# Antibody Fv edits against a Corynebacterium glutaredoxin-like domain

The binder covers a largely acidic surface of the glutaredoxin-like domain (DUF836) from Corynebacterium, where strands and a helix form a small hydrophobic patch bordered by charged loops. All structures and binding outcomes here are computed predictions, with no experiment behind them.

Target sequence: MSTYPVDPAQPANHADRPVTVTLLVRSTCGSCARVREQITPLCVDLHADLDVVDVDGETSLAVEFGDRVPVVLVDDEEVACWEIDDDELVDAVTAARAR

Starting Fv: VH: QVQLVQSGAEVKKPGSSVKVSCKASGGTFTDYTIHWVRQAPGQGLEWIGRIRPRFGSTNYNQKFKGRATITADKSTSTAYMELSSLRSEDTAVYYCARSEKKSGGYLDYWGQGTLVTVSS VL: QIQLTQSPSSLSASVGDRVTITCSASSSIRYLYWYQQKPGKAPKAWIYYANNLQSGVPSRFSGSGSGTDYTLTISSLQPEDFATYYCQQYHNKLWTFGGGTKVEIK

Here is the predicted structure of the unmutated complex.
Amino acid sequence: MSTYPVDPAQPANHADRPVTVTLLVRSTCGSCARVREQITPLCVDLHADLDVVDVDGETSLAVEFGDRVPVVLVDDEEVACWEIDDDELVDAVTAARAR
Amino acid sequence: QVQLVQSGAEVKKPGSSVKVSCKASGGTFTDYTIHWVRQAPGQGLEWIGRIRPRFGSTNYNQKFKGRATITADKSTSTAYMELSSLRSEDTAVYYCARSEKKSGGYLDYWGQGTLVTVSS
Amino acid sequence: QIQLTQSPSSLSASVGDRVTITCSASSSIRYLYWYQQKPGKAPKAWIYYANNLQSGVPSRFSGSGSGTDYTLTISSLQPEDFATYYCQQYHNKLWTFGGGTKVEIK
Repeated sequence: MSTYPVDPAQPANHADRPVTVTLLVRSTCGSCARVREQITPLCVDLHADLDVVDVDGETSLAVEFGDRVPVVLVDDEEVACWEIDDDELVDAVTAARAR
Repeated sequence: QVQLVQSGAEVKKPGSSVKVSCKASGGTFTDYTIHWVRQAPGQGLEWIGRIRPRFGSTNYNQKFKGRATITADKSTSTAYMELSSLRSEDTAVYYCARSEKKSGGYLDYWGQGTLVTVSS
Repeated sequence: QIQLTQSPSSLSASVGDRVTITCSASSSIRYLYWYQQKPGKAPKAWIYYANNLQSGVPSRFSGSGSGTDYTLTISSLQPEDFATYYCQQYHNKLWTFGGGTKVEIK
């Protein structure tokens, strides 16, 4: 619950807003398919949008993330790499909505 | 303040392609999602697709899959939409619009529109 | 694929009238938005999350609804409110617009 009054002229409904989960992958990554399979139904249950991105489509992504795929981002903020527990993803999505 | 400025009107023949540009200013382009929406004369709004410039990821309305290609150039803060195999029913005003990552579904800023006329 | 049906497609009303337009979804949705468009102009963002007014939108506008049934209401129609209003939903990386409601004077 927000501890501050909501200004009617400002966007304020954080609890209902969309959250994007981005999974950075690489075609050569053996574990990326496993993590994708794991988090796909969880994103459905959380009403979060899952965007799966191949890092080799962008040079900057390959440089930053390529050695650490799979990488899980929630609203573009890294939560985990290589693996993620279900409750870690639930907590991250819940926290993103509260912000 | 965020602005989206689109390329000028185009007249095209059936079977050809058109590429419309959308230059963004007044924010961080890599934090946007850029959408393309069209409006045929006297008709409603129709979503074509979107791109996330930071990631290069796209989603398309199934109606346009195979004909529409949305791209972005991060160095110029410009998104593009190319529509191929044009037909007369593709005559429309084409808009770009943005959403922010935390407001995901809401198209808060729109370009001025680009009229594309497809005629023999 | 979720469809949005707006009603009515057009209406004529007098300045000062209360106007209500509806947007019905073919299945339950979480995120509904409204846009105002005047002839020859790009749409403008108007209402977000069903019931929150965009900055600069007059307080005579309101939105309501949840699930499948949503409304936009103008409590006392003004001359500058004559426009076409579109609803739009977002679900699972797909954006869908309603067919529009044209609000005309008289």

Numbering runs sequentially along each chain and follows no antibody scheme. Binder residues are marked heavy or light, and unmarked residues belong to the target. At the start, CDR-H2 lays heavy F55 on T22, L24, V53, L61, L73 and D76, with polar neighbours reaching D51 and D76. CDR-H3 lies near R17 and D76, and the light chain covers D16 to P18 and D49. Each mutant is made from and compared with the reference, the best design so far.

1. Our calculations indicate that heavy G to R at position 56 with heavy K to H at position 101 is about neutral toward complex formation. Heavy R56 gains a salt bridge to E58, while heavy H101 gives up the lysine's bridge to D76 and rests against D75 and D76. The pose shifts, and the gain and loss may offset each other. Neither edit is kept.

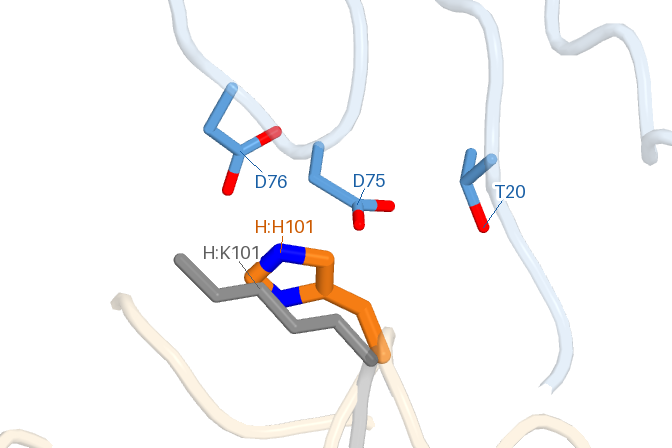
Heavy K to H at position 101, with the old side chain gray, the new one orange and target T20, D75 and D76 blue. Each close-up shows one of several predicted models, with close polar atoms joined by dashes; some don't hold up in repeat predictions, and the text doesn't count them.

2. Per the model, heavy R to D at position 52 with heavy F to G at position 55 probably impairs recognition severely. The mutant cannot be placed reliably, so its contacts are unknown. It likely suffers from putting an acid where arginine pairs with D51 and D76, from removing the ring that covers the hydrophobic patch, or both. The reference stands.

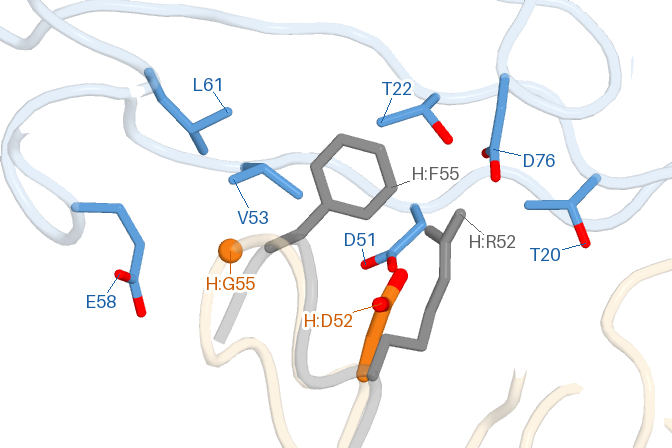
Heavy R to D at position 52 and F to G at position 55, laid onto the reference pose near target T22, D51, V53, L61 and D76.

3. Changing heavy K to T at position 102 and light N to S at position 92 is predicted to be roughly neutral for binding. Heavy T102 removes a positive charge near R17 and R99 and leans on D75, while light S92, like the asparagine, only grazes D49. The pose shifts, and any relief from repulsion brings no net gain. Both edits are dropped.

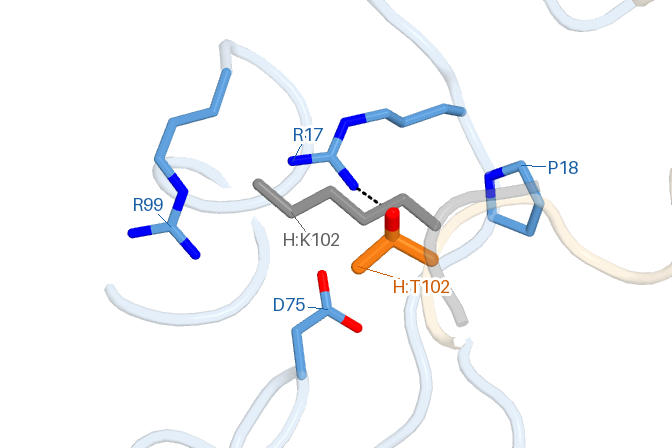
Heavy K to T at position 102, with target R17, D75 and R99.

4. For heavy D to S at position 31 with light Y to I at position 49, the predicted outcome is a gain of affinity. Heavy S31 brushes D76, where the aspartate has no stable contact. Light I49 keeps the tyrosine's contact with R17 but loses P18. Removing a negative charge near an acidic loop may help, though neither edit is tested alone. This mutant becomes the reference.

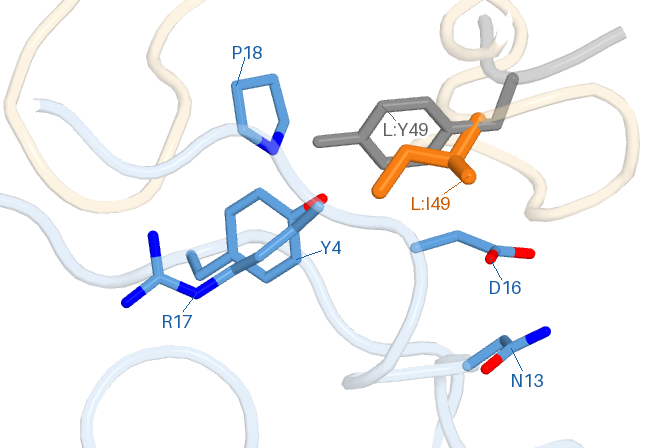
Light Y to I at position 49, with target D16, R17 and P18.

5. If you change heavy K to S at position 101 and heavy K to T at position 102, predicted binding goes up. In the reference, heavy K101 now pairs with E77, and heavy K102 lies against R17 and R99. Heavy S101 instead hydrogen bonds to D76, while heavy T102 keeps a backbone hydrogen bond to R17 and touches D75. Small neutral side chains plausibly suit this mix of charges better than adjacent lysines. Both edits carry forward.

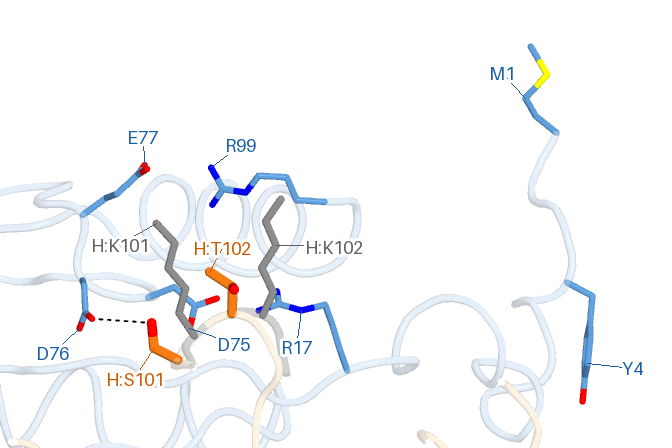
Heavy K to S at position 101 and K to T at position 102, with target R17, D75, D76, E77 and R99.

6. Our calculations indicate that heavy R to K at position 52 with heavy T to N at position 102 strongly disfavors complex formation. Heavy K52 still pairs with D51 but loses T22 and D76, probably because one amine cannot span the partners of a broad guanidinium group. Heavy N102 loses the backbone bond to R17, and heavy S57 lets go of D51. The reference is unchanged.

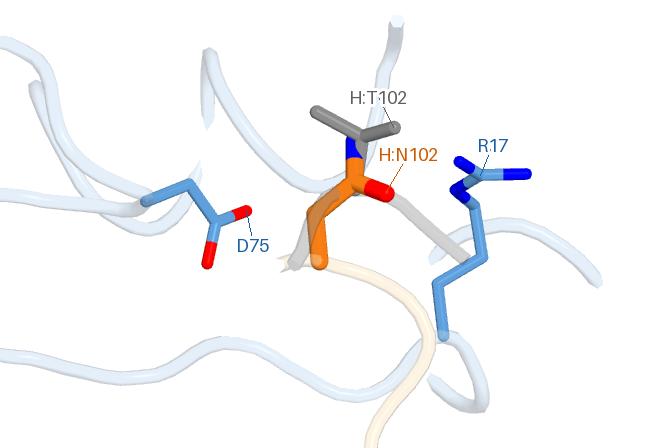
Heavy T to N at position 102, with target R17 and D75.

7. Per the model, light R to Q at position 30 with light N to R at position 92 probably impairs recognition. Light Q30 removes a positive charge near R97 but gives up the arginine's packing against H47. Light R92 only skims V44 and D49, forming no salt bridge. The lost packing may outweigh the charge relief. Neither edit is kept.

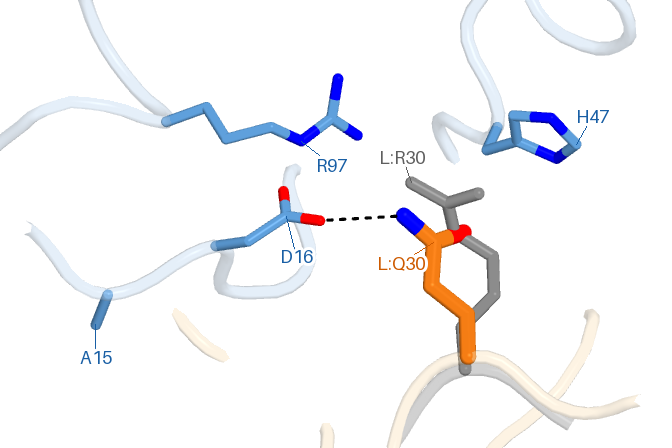
Light R to Q at position 30, with target D16, H47 and R97.

8. Changing heavy S to R at position 57 and light Y to I at position 33 is predicted to hurt binding badly. Heavy R57 replaces the serine's hydrogen bond to D51 with a salt bridge. Light I33 loses a faint contact with P18, and nearby light Y31 loses its bond to the R17 backbone. Bulk beside D51 or a disturbed CDR-L1 could be responsible. The reference stands.

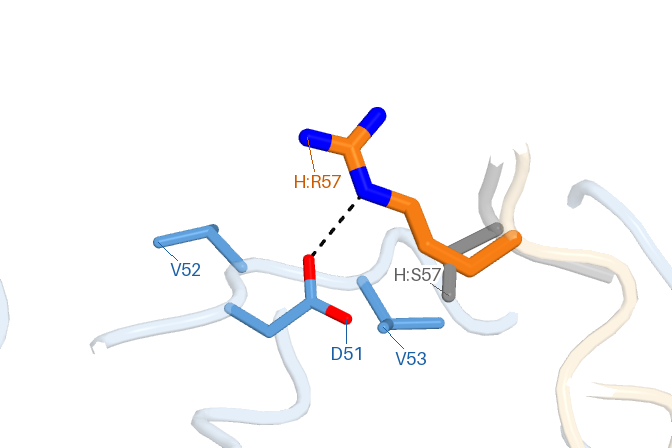
Heavy S to R at position 57, with target D51, V52 and V53.

9. For heavy R to K at position 52 with light Y to F at position 33, the predicted outcome is a large loss of affinity. Heavy K52 again holds D51 but neither T22 nor D76, and light F33 no longer grazes P18. Together with mutant 6, this suggests that positive charge alone cannot replace the arginine, although each mutant carries a second edit. Both edits are discarded.

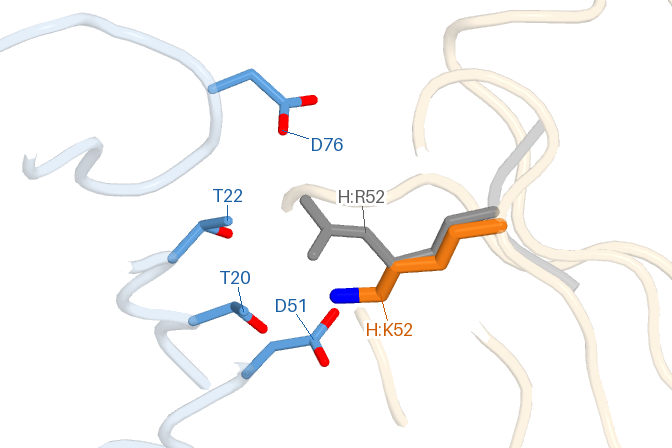
Heavy R to K at position 52, with target T22, D51 and D76.

10. If you change heavy F to M at position 55 and heavy G to M at position 105, predicted binding goes down. Heavy M55 reaches T22, V53 and L61 but not L24 or L73, so a flexible chain appears to cover the patch less well than a ring. Heavy M105 adds packing against P18 and D49, but light Y90 loses P18. The reference stays.

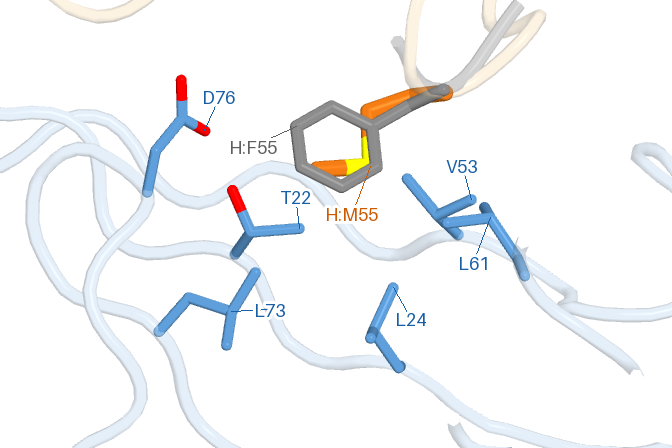
Heavy F to M at position 55, with target T22, L24, V53, L61 and L73.

11. Our calculations indicate that heavy Y to A at position 106 with light N to D at position 92 favors complex formation. Their own contacts do not explain this: heavy position 106 has no stable target contact in either form, and light D92 sits near the like-charged D49. The effect may be indirect, since heavy R54 gains a salt bridge to D76 as heavy R52 and heavy S101 release it, and heavy S101 gains a backbone bond to R17. This mutant becomes the reference.

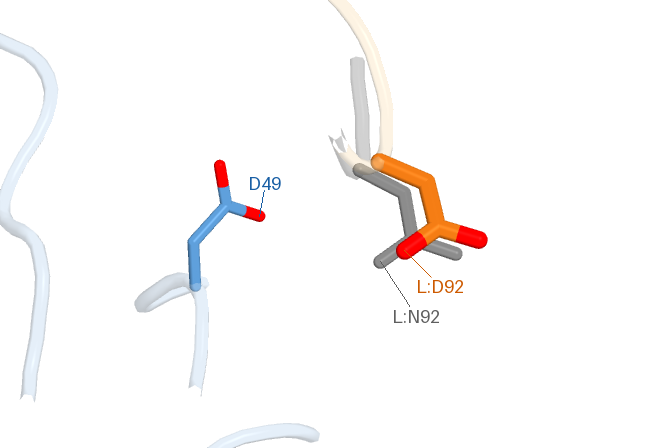
Light N to D at position 92, with target D49.

12. Per the model, heavy R to H at position 54 with light I to E at position 49 probably impairs recognition greatly. Heavy H54 loses both the salt bridge to D76 and the hydrogen bond to its backbone, and merely brushes L61. Histidine is likely too short and too weakly charged for this role. Light E49 rests on R17 as isoleucine does, without forming an ion pair. Neither edit is kept.

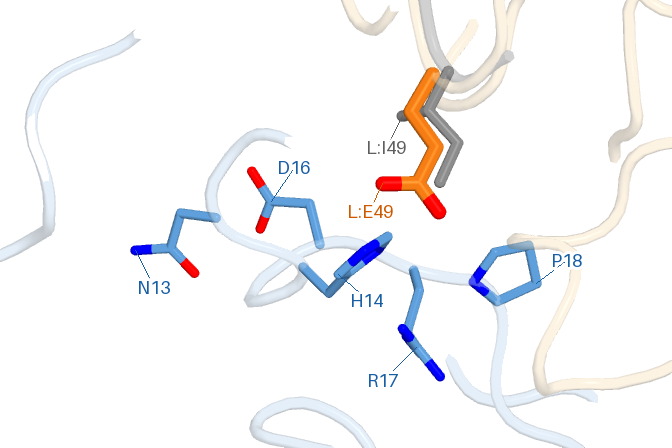
Light I to E at position 49, with target D16, R17 and P18.

13. Changing light R to Q at position 30 and light D to G at position 92 is expected to hurt binding sharply. Light R30 now pairs with D16 as well as lying against H47, whereas glutamine only skims H47 and D49. Light G92 has no stable contact, and heavy R54 loses its bridge to D76. As in mutant 7, the arginine seems useful despite nearby R97, though both mutants also alter light position 92. The reference stands.

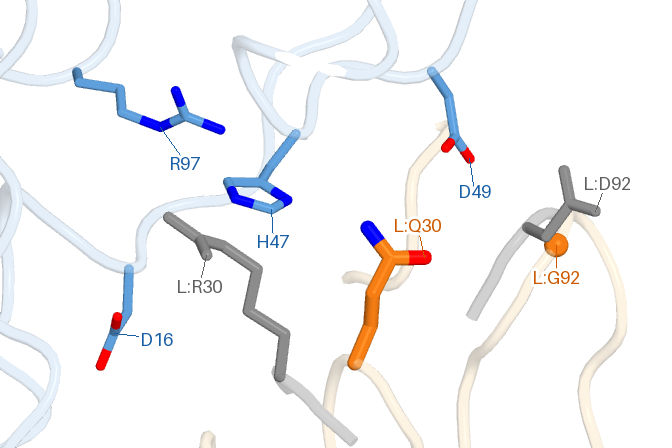
Light R to Q at position 30 and D to G at position 92, with target D16, H47, D49 and R97.

14. For heavy R to Y at position 52 with heavy S to M at position 57, the predicted outcome is a large loss of affinity. Heavy Y52 bonds to D76 in place of T22 and D51, and heavy M57 touches D51 without a hydrogen bond. The pose shifts. Covering that carboxylate while removing its polar partners is probably costly. Both edits are dropped.

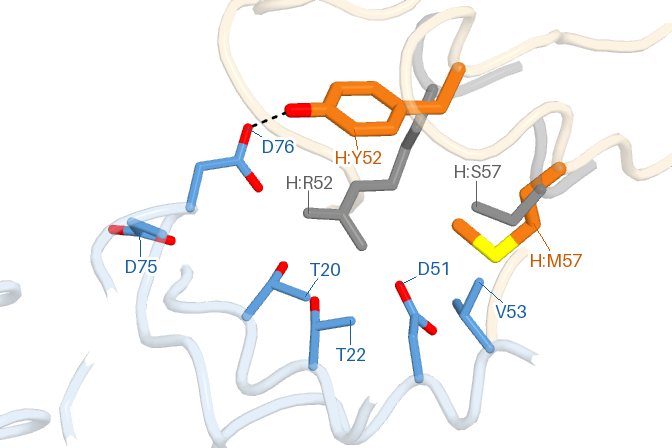
Heavy R to Y at position 52 and S to M at position 57, with target T22, D51 and D76.

15. If you change heavy R to K at position 54 and heavy S to K at position 57, predicted binding goes down. Heavy K54 touches D76 without the arginine's salt bridge or hydrogen bond. Heavy K57 pairs with D51 and bonds to the V52 backbone, but the pose shifts and heavy F55 loses L73. The new bonds apparently do not repay these losses, and the reference stays.

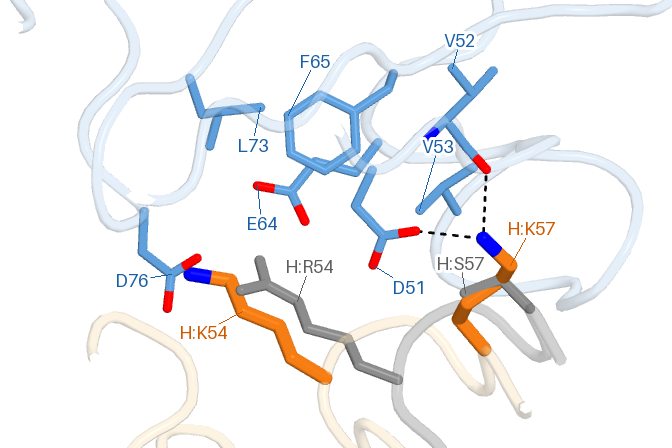
Heavy R to K at position 54 and S to K at position 57, with target D51, V52, L73 and D76.

16. Our calculations indicate that heavy T to I at position 33 with heavy S to G at position 101 disfavors complex formation. Heavy position 33 makes no lasting target contact either way. Heavy G101 loses the serine's bonds to R17 and D75, although heavy T102 gains bonds to T20 and D75. Glycine may loosen CDR-H3, but an indirect effect of the isoleucine is also possible. Neither edit is kept.

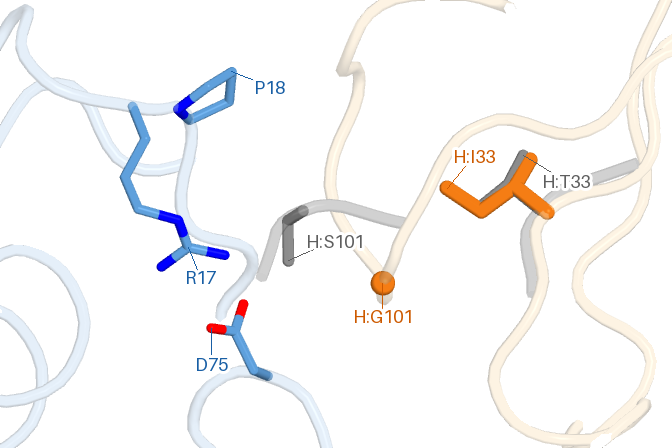
Heavy T to I at position 33 and S to G at position 101, with target R17, P18 and D75.

The best design overall is mutant 11, which has a confidently modelled interface and is predicted to bind far better than the start. It carries heavy S31, S101, T102 and A106, and light I49 and D92.

Final Fv: VH: QVQLVQSGAEVKKPGSSVKVSCKASGGTFTSYTIHWVRQAPGQGLEWIGRIRPRFGSTNYNQKFKGRATITADKSTSTAYMELSSLRSEDTAVYYCARSESTSGGALDYWGQGTLVTVSS VL: QIQLTQSPSSLSASVGDRVTITCSASSSIRYLYWYQQKPGKAPKAWIYIANNLQSGVPSRFSGSGSGTDYTLTISSLQPEDFATYYCQQYHDKLWTFGGGTKVEIK

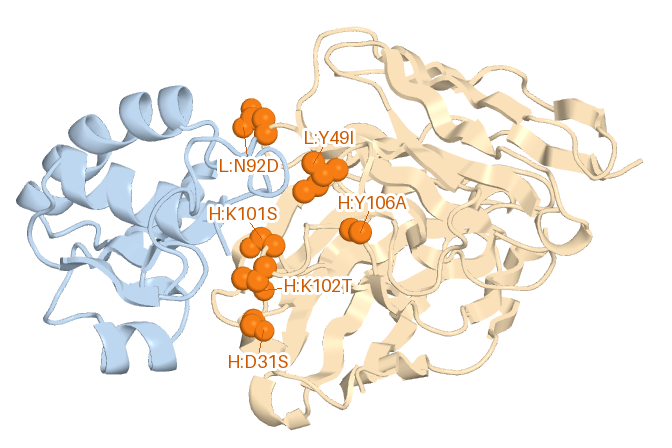
The final complex, with the target pale blue, the binder pale orange and side chains that differ from the start as orange spheres.

Against this target, the predictions favor a CDR-H2 with an aromatic ring, heavy F55, on the hydrophobic patch. Around it they favor heavy R52 for T22 and D51, heavy R54 for D76, and the small hydroxyl side chain of heavy S57 for D51. Small, neutral polar residues suit heavy positions 101 and 102, between R17 and D75. Light R30 holds D16 and H47, while light Y31 and light Y90, never edited, cover P18 and its surroundings.

The predictions argue against replacing these arginines, even with lysine, removing the ring at heavy position 55, or lengthening heavy position 57, even for a new salt bridge. Because every edit comes in a pair, each single-position preference remains an inference.